# Reshaping a nanobody against a PH domain-containing protein

Target, from Sodaliphilus pleomorphus: MAYEFTASRVSGDGNAVFPDKLIITDEFVIYRKSRVIGYKETKIRLSSVGSVSVRQHLLFADIIIESKGGNVIVARGFSRGEAREIADLLEE

Starting nanobody: DVQLVESGGGLVQAGGSLRLSCAASGFTFSSSIMYWGRQAPGKGREWVSGILGSSGPTAYASSVKGRFTISRDNAKNTLYLQMNNLKPEDTALYYCAKRLKKGRSVMPSEEDAYWGQGTQVTVSS

Modelled complex:
């Protein structure tokens, strides 16, 4: 079972067809950042999440997810409402 | 008091459809993460689907994905589960559930959710 959040901003290449995605499963938080060729995933085990922060901007928000082992996801370009829901899903 | 009242269960032939409803009261429905779960005879409870408060992303168990659709009407404080292409293995008591605690789990533990009393769905072959 997984929740999938899709970034709502235009990419740096102006190609909205391949937006970044944040995927939250029973075991992992997965951030899929789109590239010109392919994508890069950062994966943090859900049990290893140490902190979750929301940085709000005028139009969008960022979610910062830090693992206990020092890995960091910075997921940009989500709506303020989505960011709050992501934080609620990941907070203790 | 939190109250969740499921309805819409019944007997249906394989391949058929049912729509479950869950009337919610006693809490702010529009800001609550809601779930459907089910329990087949002689088996443990399994999570079926979940939906976020803003009617944002939905999630499904692999066994129902593509066949079941969770939705909500925040103006009516009602959660729905549209079940299509029903199979005998879908026979279970279906529960509406409200998430009680924030947590690092897509499926909260039994203690971290408030459960309704359930509505029976029986799928004949």
């Amino acid at each position: 079972m997984a929740y999938e959040f899709t970034a709502s901003r235009v990419s740096g290449d102006g190609n909205a067809v391949f937006p970044d995605k944040l995927i939250i499963t029973d075991e992992f938080v997965i951030y899929r950042k789109s590239r010109v060729i392919g994508y890069k995933e950062t994966k943090i085990r859900l049990s290893s999440v140490g902190s979750v922060s929301v940085r709000q901007h005028l139009l969008f928000a960022d979610i910062i997810i830090e693992s206990k082992g020092g890995n960091v996801i910075v997921a940009r370009g989500f709506s303020r409402g989505e960011a709050r829901e992501i934080a609620d899903l990941l907070e203790e | 008091d939190v109250q969740l009242v499921e309805s819409g269960g019944g007997l249906v032939q394989a391949g058929g459809s049912l729509r479950l409803s869950c009337a919610a009261s006693g809490f702010t429905f529009s800001s609550s993460i809601m779930y459907w779960g089910r329990q087949a005879p002689g088996k443990g409870r399994e999570w079926v689907s979940g939906i976020l408060g803003s009617s944002g992303p939905t999630a499904y168990a692999s066994s129902v994905k593509g066949r079941f659709t969770i939705s909500r009407d925040n103006a009516k404080n009602t959660l729905y589960l549209q079940m299509n292409n029903l199979k005998p293995e879908d026979t279970a008591l279906y529960y509406c559930a409200k998430r009680l605690k924030k947590g690092r789990s897509v499926m909260p533990s039994e203690e971290d959710a408030y459960w309704g009393q359930g509505t029976q769905v029986t799928v004949s072959s």

The site spans the target's N-terminal Met1 to Phe5, its acidic C-terminal helix and tail, and nearby Thr25, Asp26, Leu46 and Val49. The nanobody approaches through CDR2 and CDR3.

All structures and outcomes here are computed predictions, not experimental measurements. Each mutant is built from and compared with the incumbent, the best design so far. Numbering is sequential along each chain, and residues belong to the nanobody unless marked as the target's.

## Isoleucine 51 to valine, threonine 58 to proline

Would you say these replacements raise binding?

Prediction: They don't; binding is flat. Both CDR2 positions only graze target Tyr3, before and after, so little appears to be at stake. The starting design stays.

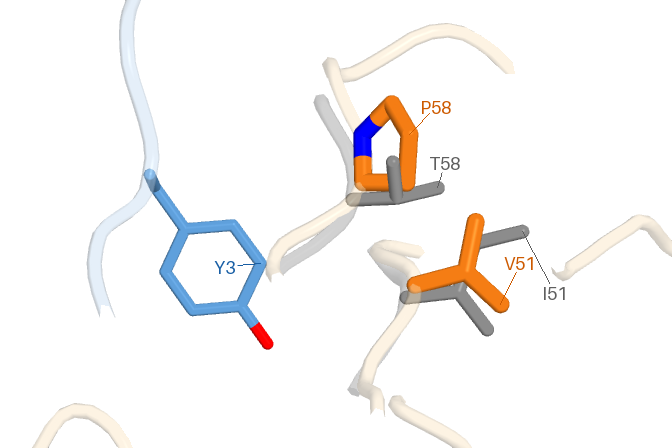
Positions 51 and 58 become valine and proline near target Tyr3, with old side chains gray, new ones orange and target residues blue. Each close-up shows one of several predicted models, with close polar atoms joined by dashes; the discussion ignores those that don't recur across predictions.

## Proline 57 to leucine, lysine 102 to tyrosine

Does this pair leave binding intact?

Prediction: Yes, essentially untouched, so the incumbent stays. Leu57 keeps target Phe5 but loses Tyr3. In CDR3, Tyr102 still rests against target Asp88 but gives up lysine's salt bridges to Asp88 and Glu91, suggesting these are dispensable.

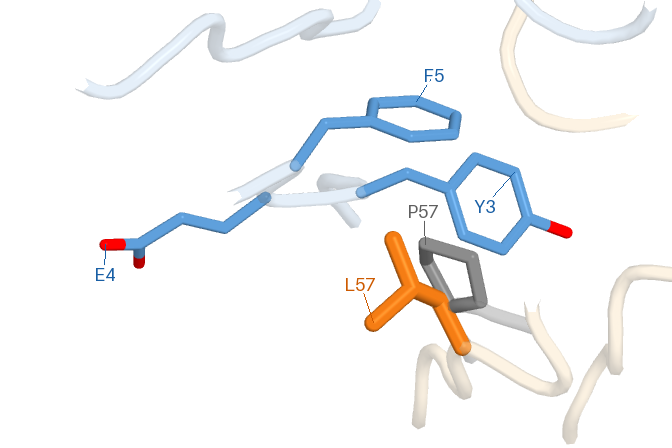
Proline 57 to leucine beside target Tyr3, Glu4 and Phe5.

## Serine 105 to lysine, valine 106 to alanine

Is this mutant worth pursuing?

Prediction: Not for binding, which is about unchanged. Position 105 stays peripheral. Ala106 loses packing against target Met1 and Asp26, but its backbone and that of Met107 gain hydrogen bonds to target Asp26, perhaps compensating.

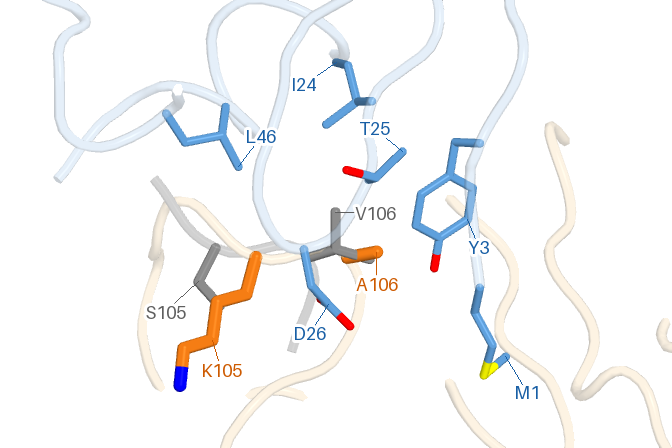
The Lys105 and Ala106 replacements near target Tyr3, Thr25 and Asp26.

## Isoleucine 51 to leucine, lysine 102 to tyrosine

Briefly: what does this pair do to binding?

Prediction: Impairs it. No reliable pose emerges to explain why. Tyr102 is tolerated alongside Leu57, so suspicion falls on Leu51, although the original isoleucine hardly reaches the target.

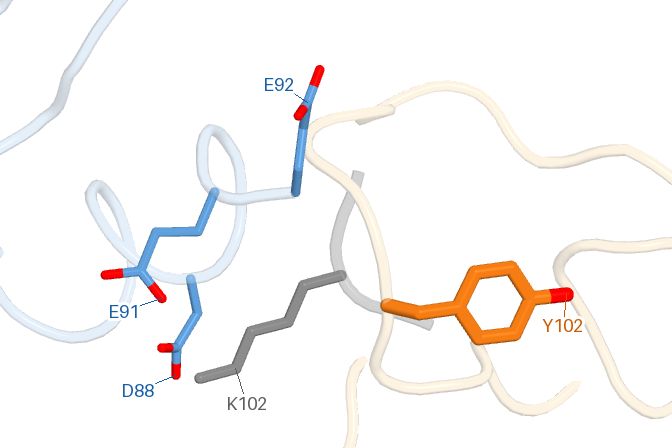
Lysine 102 to tyrosine, laid onto the earlier pose near target Asp88, Glu91 and Glu92.

## Isoleucine 51 to leucine, glycine 103 to valine

Tighter or looser binding after these replacements?

Prediction: Looser, with an uncertain pose. Gly103 skims target Leu89 and Glu91, and valine may restrict the loop there. However, both Leu51 mutants fare worse, so leucine alone could be responsible.

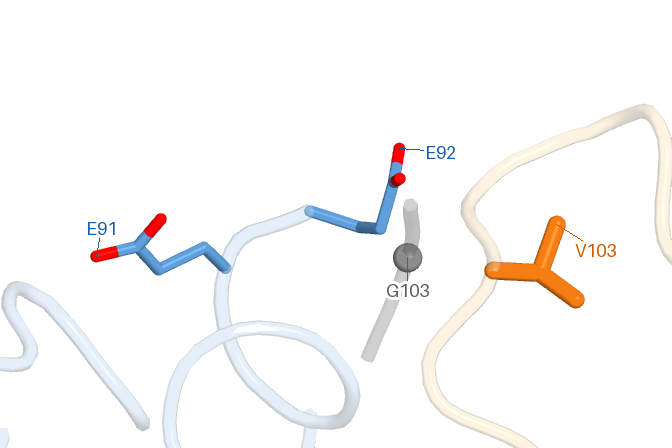
Glycine 103 to valine near target Glu91 and Glu92.

## Proline 57 to tryptophan, arginine 104 to isoleucine

Does this pair raise binding?

Prediction: It doesn't; it lowers it, leaving no dependable pose. Arg104 hydrogen-bonds to the backbone of target Val49 and Leu90 and pairs with Glu92. Isoleucine's side chain can do neither, though bulky Trp57 may also hurt.

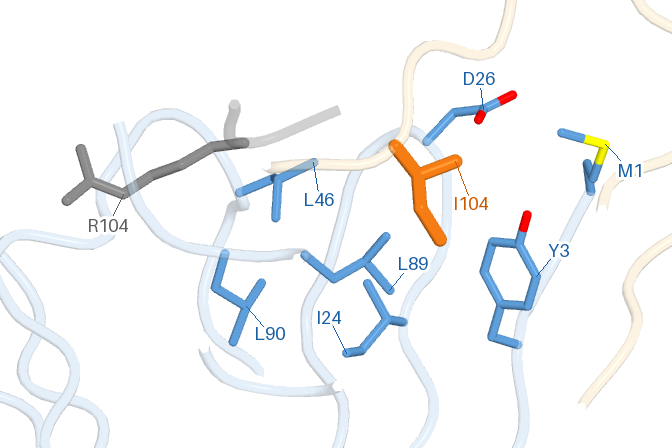
Arginine 104 to isoleucine, laid onto the earlier pose near target Leu46, Leu89 and Leu90.

## Glycine 50 to tryptophan, glycine 53 to histidine

Do these replacements leave binding intact?

Prediction: No, they impair it. Gly50 lies near target Met1 and Tyr3, while the Gly53 backbone hydrogen-bonds to target Glu85. Rings may not fit these CDR2 positions, but the mutant cannot be placed reliably.

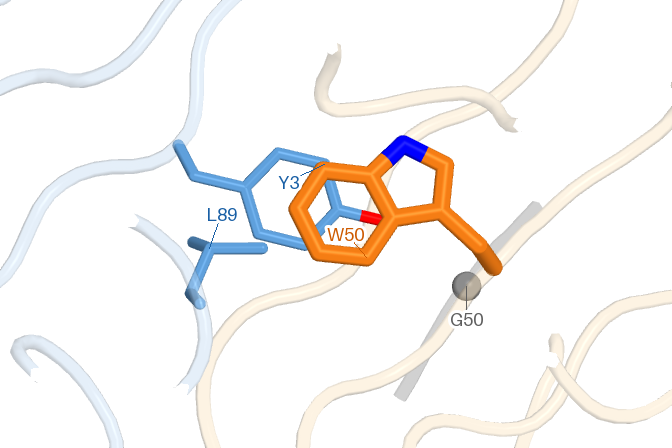
Glycine 50 to tryptophan near target Tyr3 and Leu89.

## Leucine 52 to tryptophan, alanine 59 to arginine

Is this mutant worth pursuing for binding?

Prediction: No, it binds worse. Leu52 nestles among target Tyr3, Phe5, Glu85 and Leu89, and Ala59 meets the target's first three residues. Either larger side chain might crowd its site, though the new contacts are uncertain.

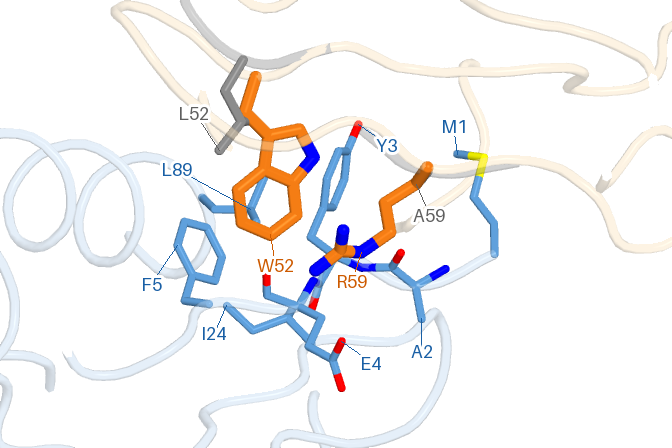
The Trp52 and Arg59 replacements, laid onto the earlier pose near target Met1, Tyr3, Phe5 and Leu89.

## Leucine 52 to phenylalanine, serine 54 to isoleucine

In brief, how does this pair affect binding?

Prediction: Improves it greatly, and the mutant becomes the incumbent. Phe52 keeps leucine's partners, its ring plausibly suiting target Tyr3 and Phe5 better. Ile54 trades serine's side-chain hydrogen bond for packing against target Gly81 and Glu85, keeping the backbone bond. Neither replacement can claim sole credit.

Elsewhere, Trp47 meets target Met1, Ser55 meets target Phe5, and Lys101 bonds to the backbone of target Asp88, while Lys102 and Arg104 lose their salt bridges.

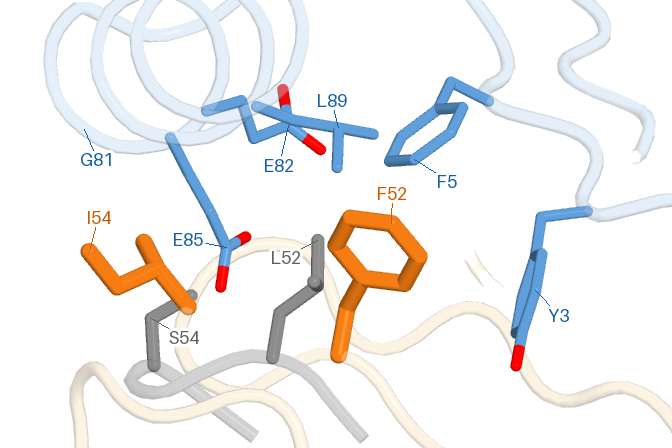
The Phe52 and Ile54 replacements among target Tyr3, Phe5, Gly81, Glu85 and Leu89.

## Proline 57 to arginine, alanine 59 to leucine

Is binding tighter or looser?

Prediction: Looser. Arg57 gains a salt bridge to target Glu82 and a hydrogen bond to the backbone of target Glu4. But the pose shifts: positions 52 and 57 lose target Tyr3, and Leu59 loses target Met1. The lost packing apparently matters more.

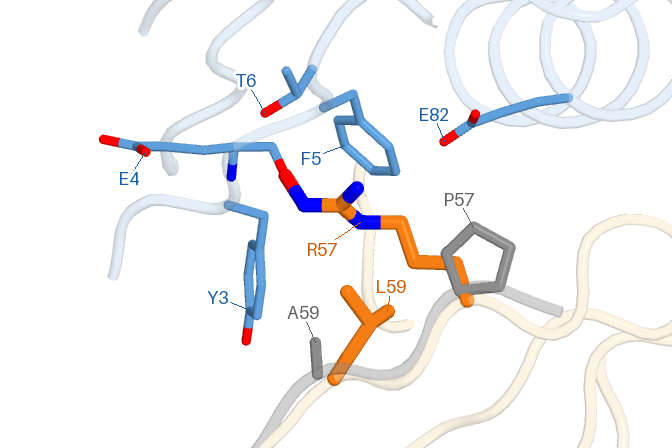
The Arg57 and Leu59 replacements near target Tyr3, Glu4, Phe5 and Glu82, with the old binder laid onto the new pose.

## Alanine 59 to serine, lysine 101 to valine

Would you expect this pair to raise binding?

Prediction: It lowers it. Ser59 adds a hydrogen bond to the backbone of target Ala2, but Val101 forfeits lysine's bonds to the backbone of target Asp88, Leu89 and Glu91. That is the likelier cost, since a positive amine suits carbonyls at a helix end.

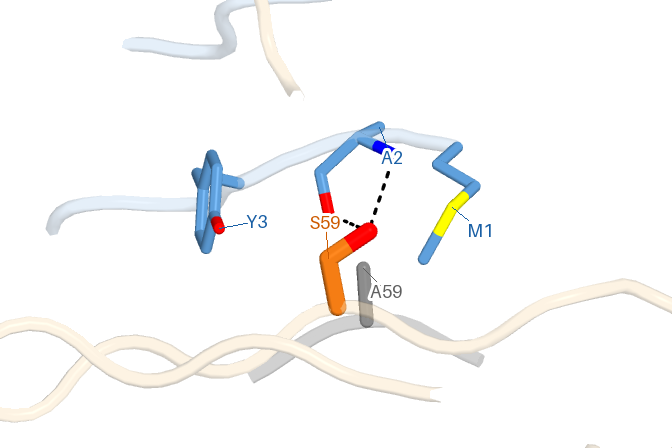
Alanine 59 to serine beside target Met1, Ala2 and Tyr3.

## Phenylalanine 52 to valine, isoleucine 54 to valine

Does binding stay intact?

Prediction: No, it is severely impaired. Val52 no longer reaches target Leu89, and Val54 keeps its backbone bond but loses packing against target Gly81 and Glu85. Hydrophobic character without enough reach seems insufficient here.

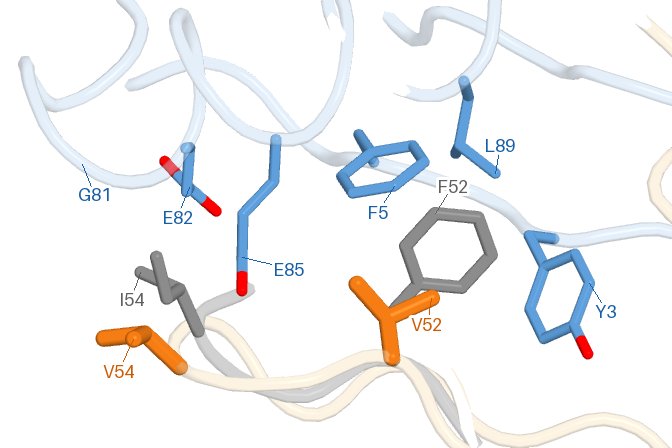
Valine replacements at 52 and 54 near target Tyr3, Phe5, Gly81, Glu85 and Leu89.

## Glycine 103 to asparagine, arginine 104 to methionine

Is this mutant worth taking further?

Prediction: No, it binds far worse, with no trustworthy pose. Methionine is long but cannot reproduce arginine's hydrogen bonds to the backbone of target Leu46, Val49 and Leu90. Losing flexible Gly103 may contribute.

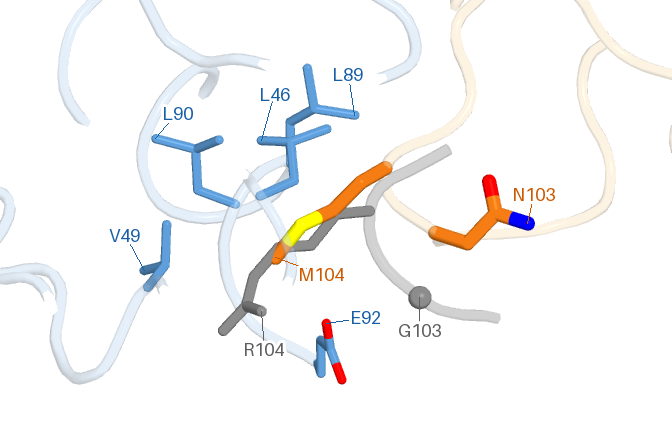
The Asn103 and Met104 replacements near target Leu46, Val49, Leu90 and Glu92.

## Serine 31 to arginine, arginine 104 to valine

Briefly: the effect on binding?

Prediction: A large loss, and the pose is unresolved. Ser31 in CDR1 only brushes target Glu85, so removing the extensively bonded Arg104 is the more plausible cause, consistent with the other mutants lacking it.

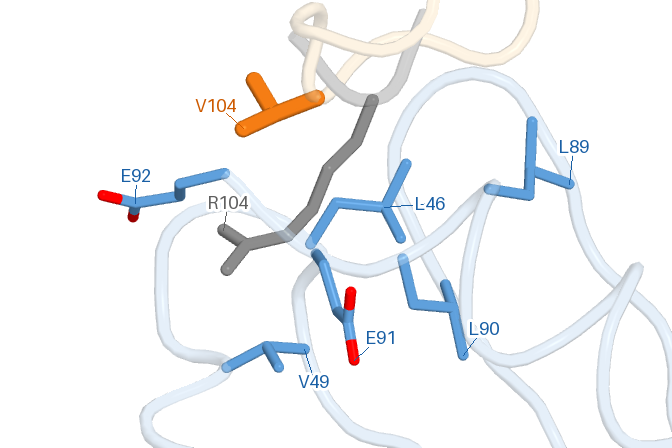
Arginine 104 to valine near target Leu46, Val49, Leu90 and Glu92.

## Methionine 107 to isoleucine, proline 108 to alanine

Tighter or looser binding with this pair?

Prediction: Tighter, and both replacements carry forward. Ile107 keeps target Asp26 and adds Met1, while the Val106 backbone gains a hydrogen bond to target Tyr3. Position 108 makes no lasting contact either way, though removing proline may let CDR3 settle differently.

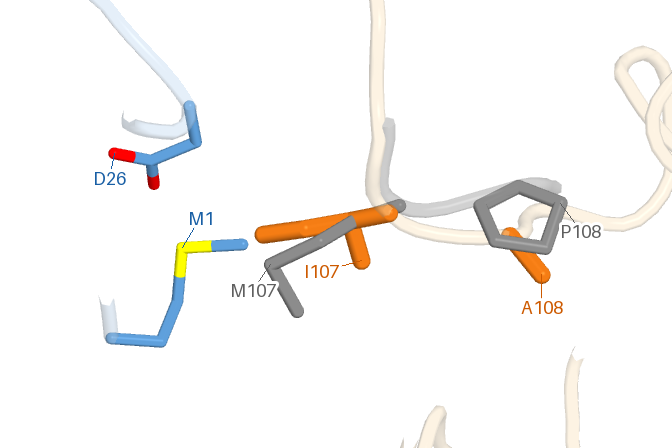
The Ile107 and Ala108 replacements near target Met1 and Asp26.

## Proline 57 to valine, valine 106 to alanine

Do these replacements raise binding?

Prediction: They do, giving a new incumbent. Val57 retains target Tyr3, Glu4 and Phe5. Ala106 loses target Ile24 but holds Tyr3 and Leu89, and Ala59 gains target Ala2. These modest changes do not clearly explain the gain, and the earlier mutant carrying Ala106 is neutral.

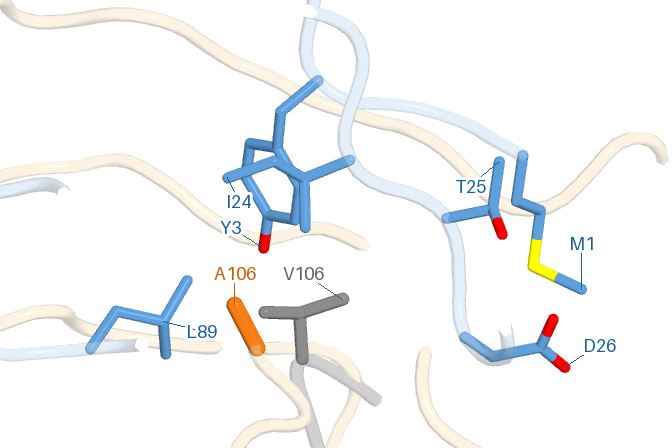
Valine 106 to alanine near target Tyr3, Ile24 and Leu89.

## Alanine 59 to isoleucine, serine 105 to arginine

Does this mutant keep binding intact?

Prediction: No, binding falls sharply. Ile59 adds target Met1, but Trp47 loses that contact. Arg105 remains marginal, while Ala106 loses target Leu89 and Ile107 loses target Asp26. Added bulk may be displacing neighbors.

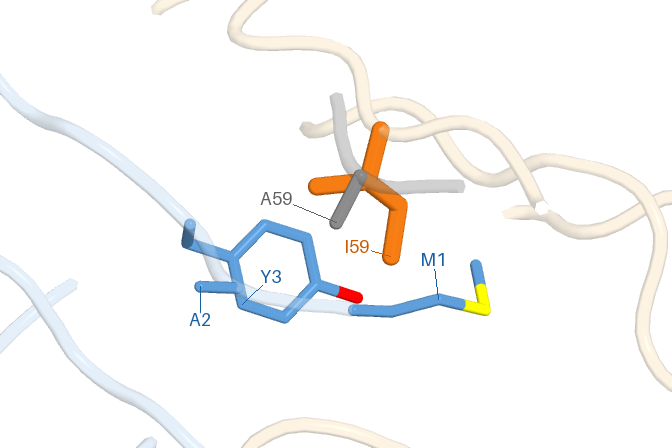
Alanine 59 to isoleucine beside target Met1, Ala2 and Tyr3.

## Serine 105 to glycine, alanine 106 to valine

Is this pair worth pursuing for binding?

Prediction: No, the mutant binds far worse. Val106 gains target Ile24 and Thr25 but loses the backbone bond to Tyr3, and Arg104 stops packing against target Leu46. An earlier incumbent makes that bond with valine, so extra flexibility at the peripheral Gly105 may share the blame.

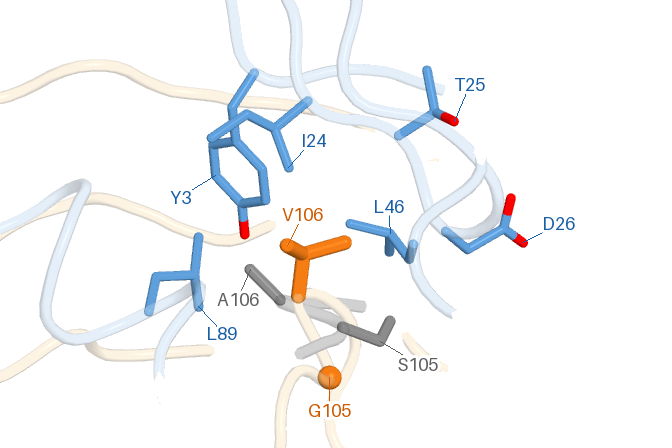
The Gly105 and Val106 replacements near target Tyr3, Ile24, Thr25 and Leu89.

## What this target wants

The best design, predicted to bind far better than the start, carries Phe52, Ile54, Val57, Ala106, Ile107 and Ala108.

Final sequence: DVQLVESGGGLVQAGGSLRLSCAASGFTFSSSIMYWGRQAPGKGREWVSGIFGISGVTAYASSVKGRFTISRDNAKNTLYLQMNNLKPEDTALYYCAKRLKKGRSAIASEEDAYWGQGTQVTVSS

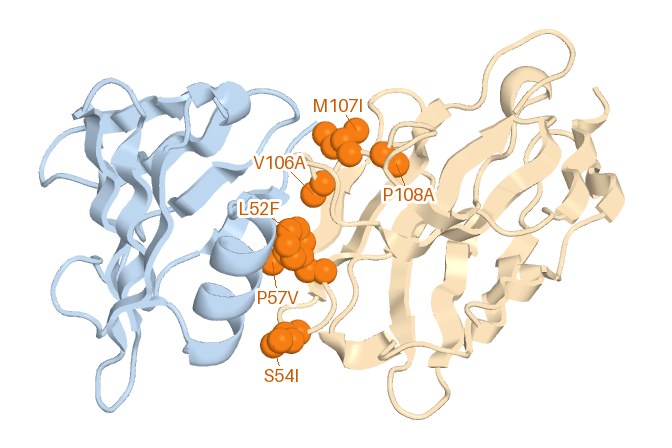
The final complex, with the target pale blue, the binder pale orange and side chains that differ from the start as orange spheres.

In CDR2, the predictions favor well-sized hydrophobic side chains: Phe52 against target Tyr3, Phe5 and Leu89, Ile54 against the helix, and compact Val57 and Ala59 along the N-terminal segment. The backbone of residues 53 to 55 holds target Glu85.

In CDR3, they favor long, positive Lys101 and Arg104, whose hydrogen bonds to the target backbone appear more valuable than salt bridges. Small Ala106 sits against target Tyr3 and Leu89, and branched Ile107 against target Met1 and Asp26.

They disfavor mutants that remove Lys101 or Arg104, shrink 52 and 54, add bulk at 50, 53, 59 or 103, or introduce Leu51 or Gly105. Because all replacements come in pairs, each single-position preference remains an inference.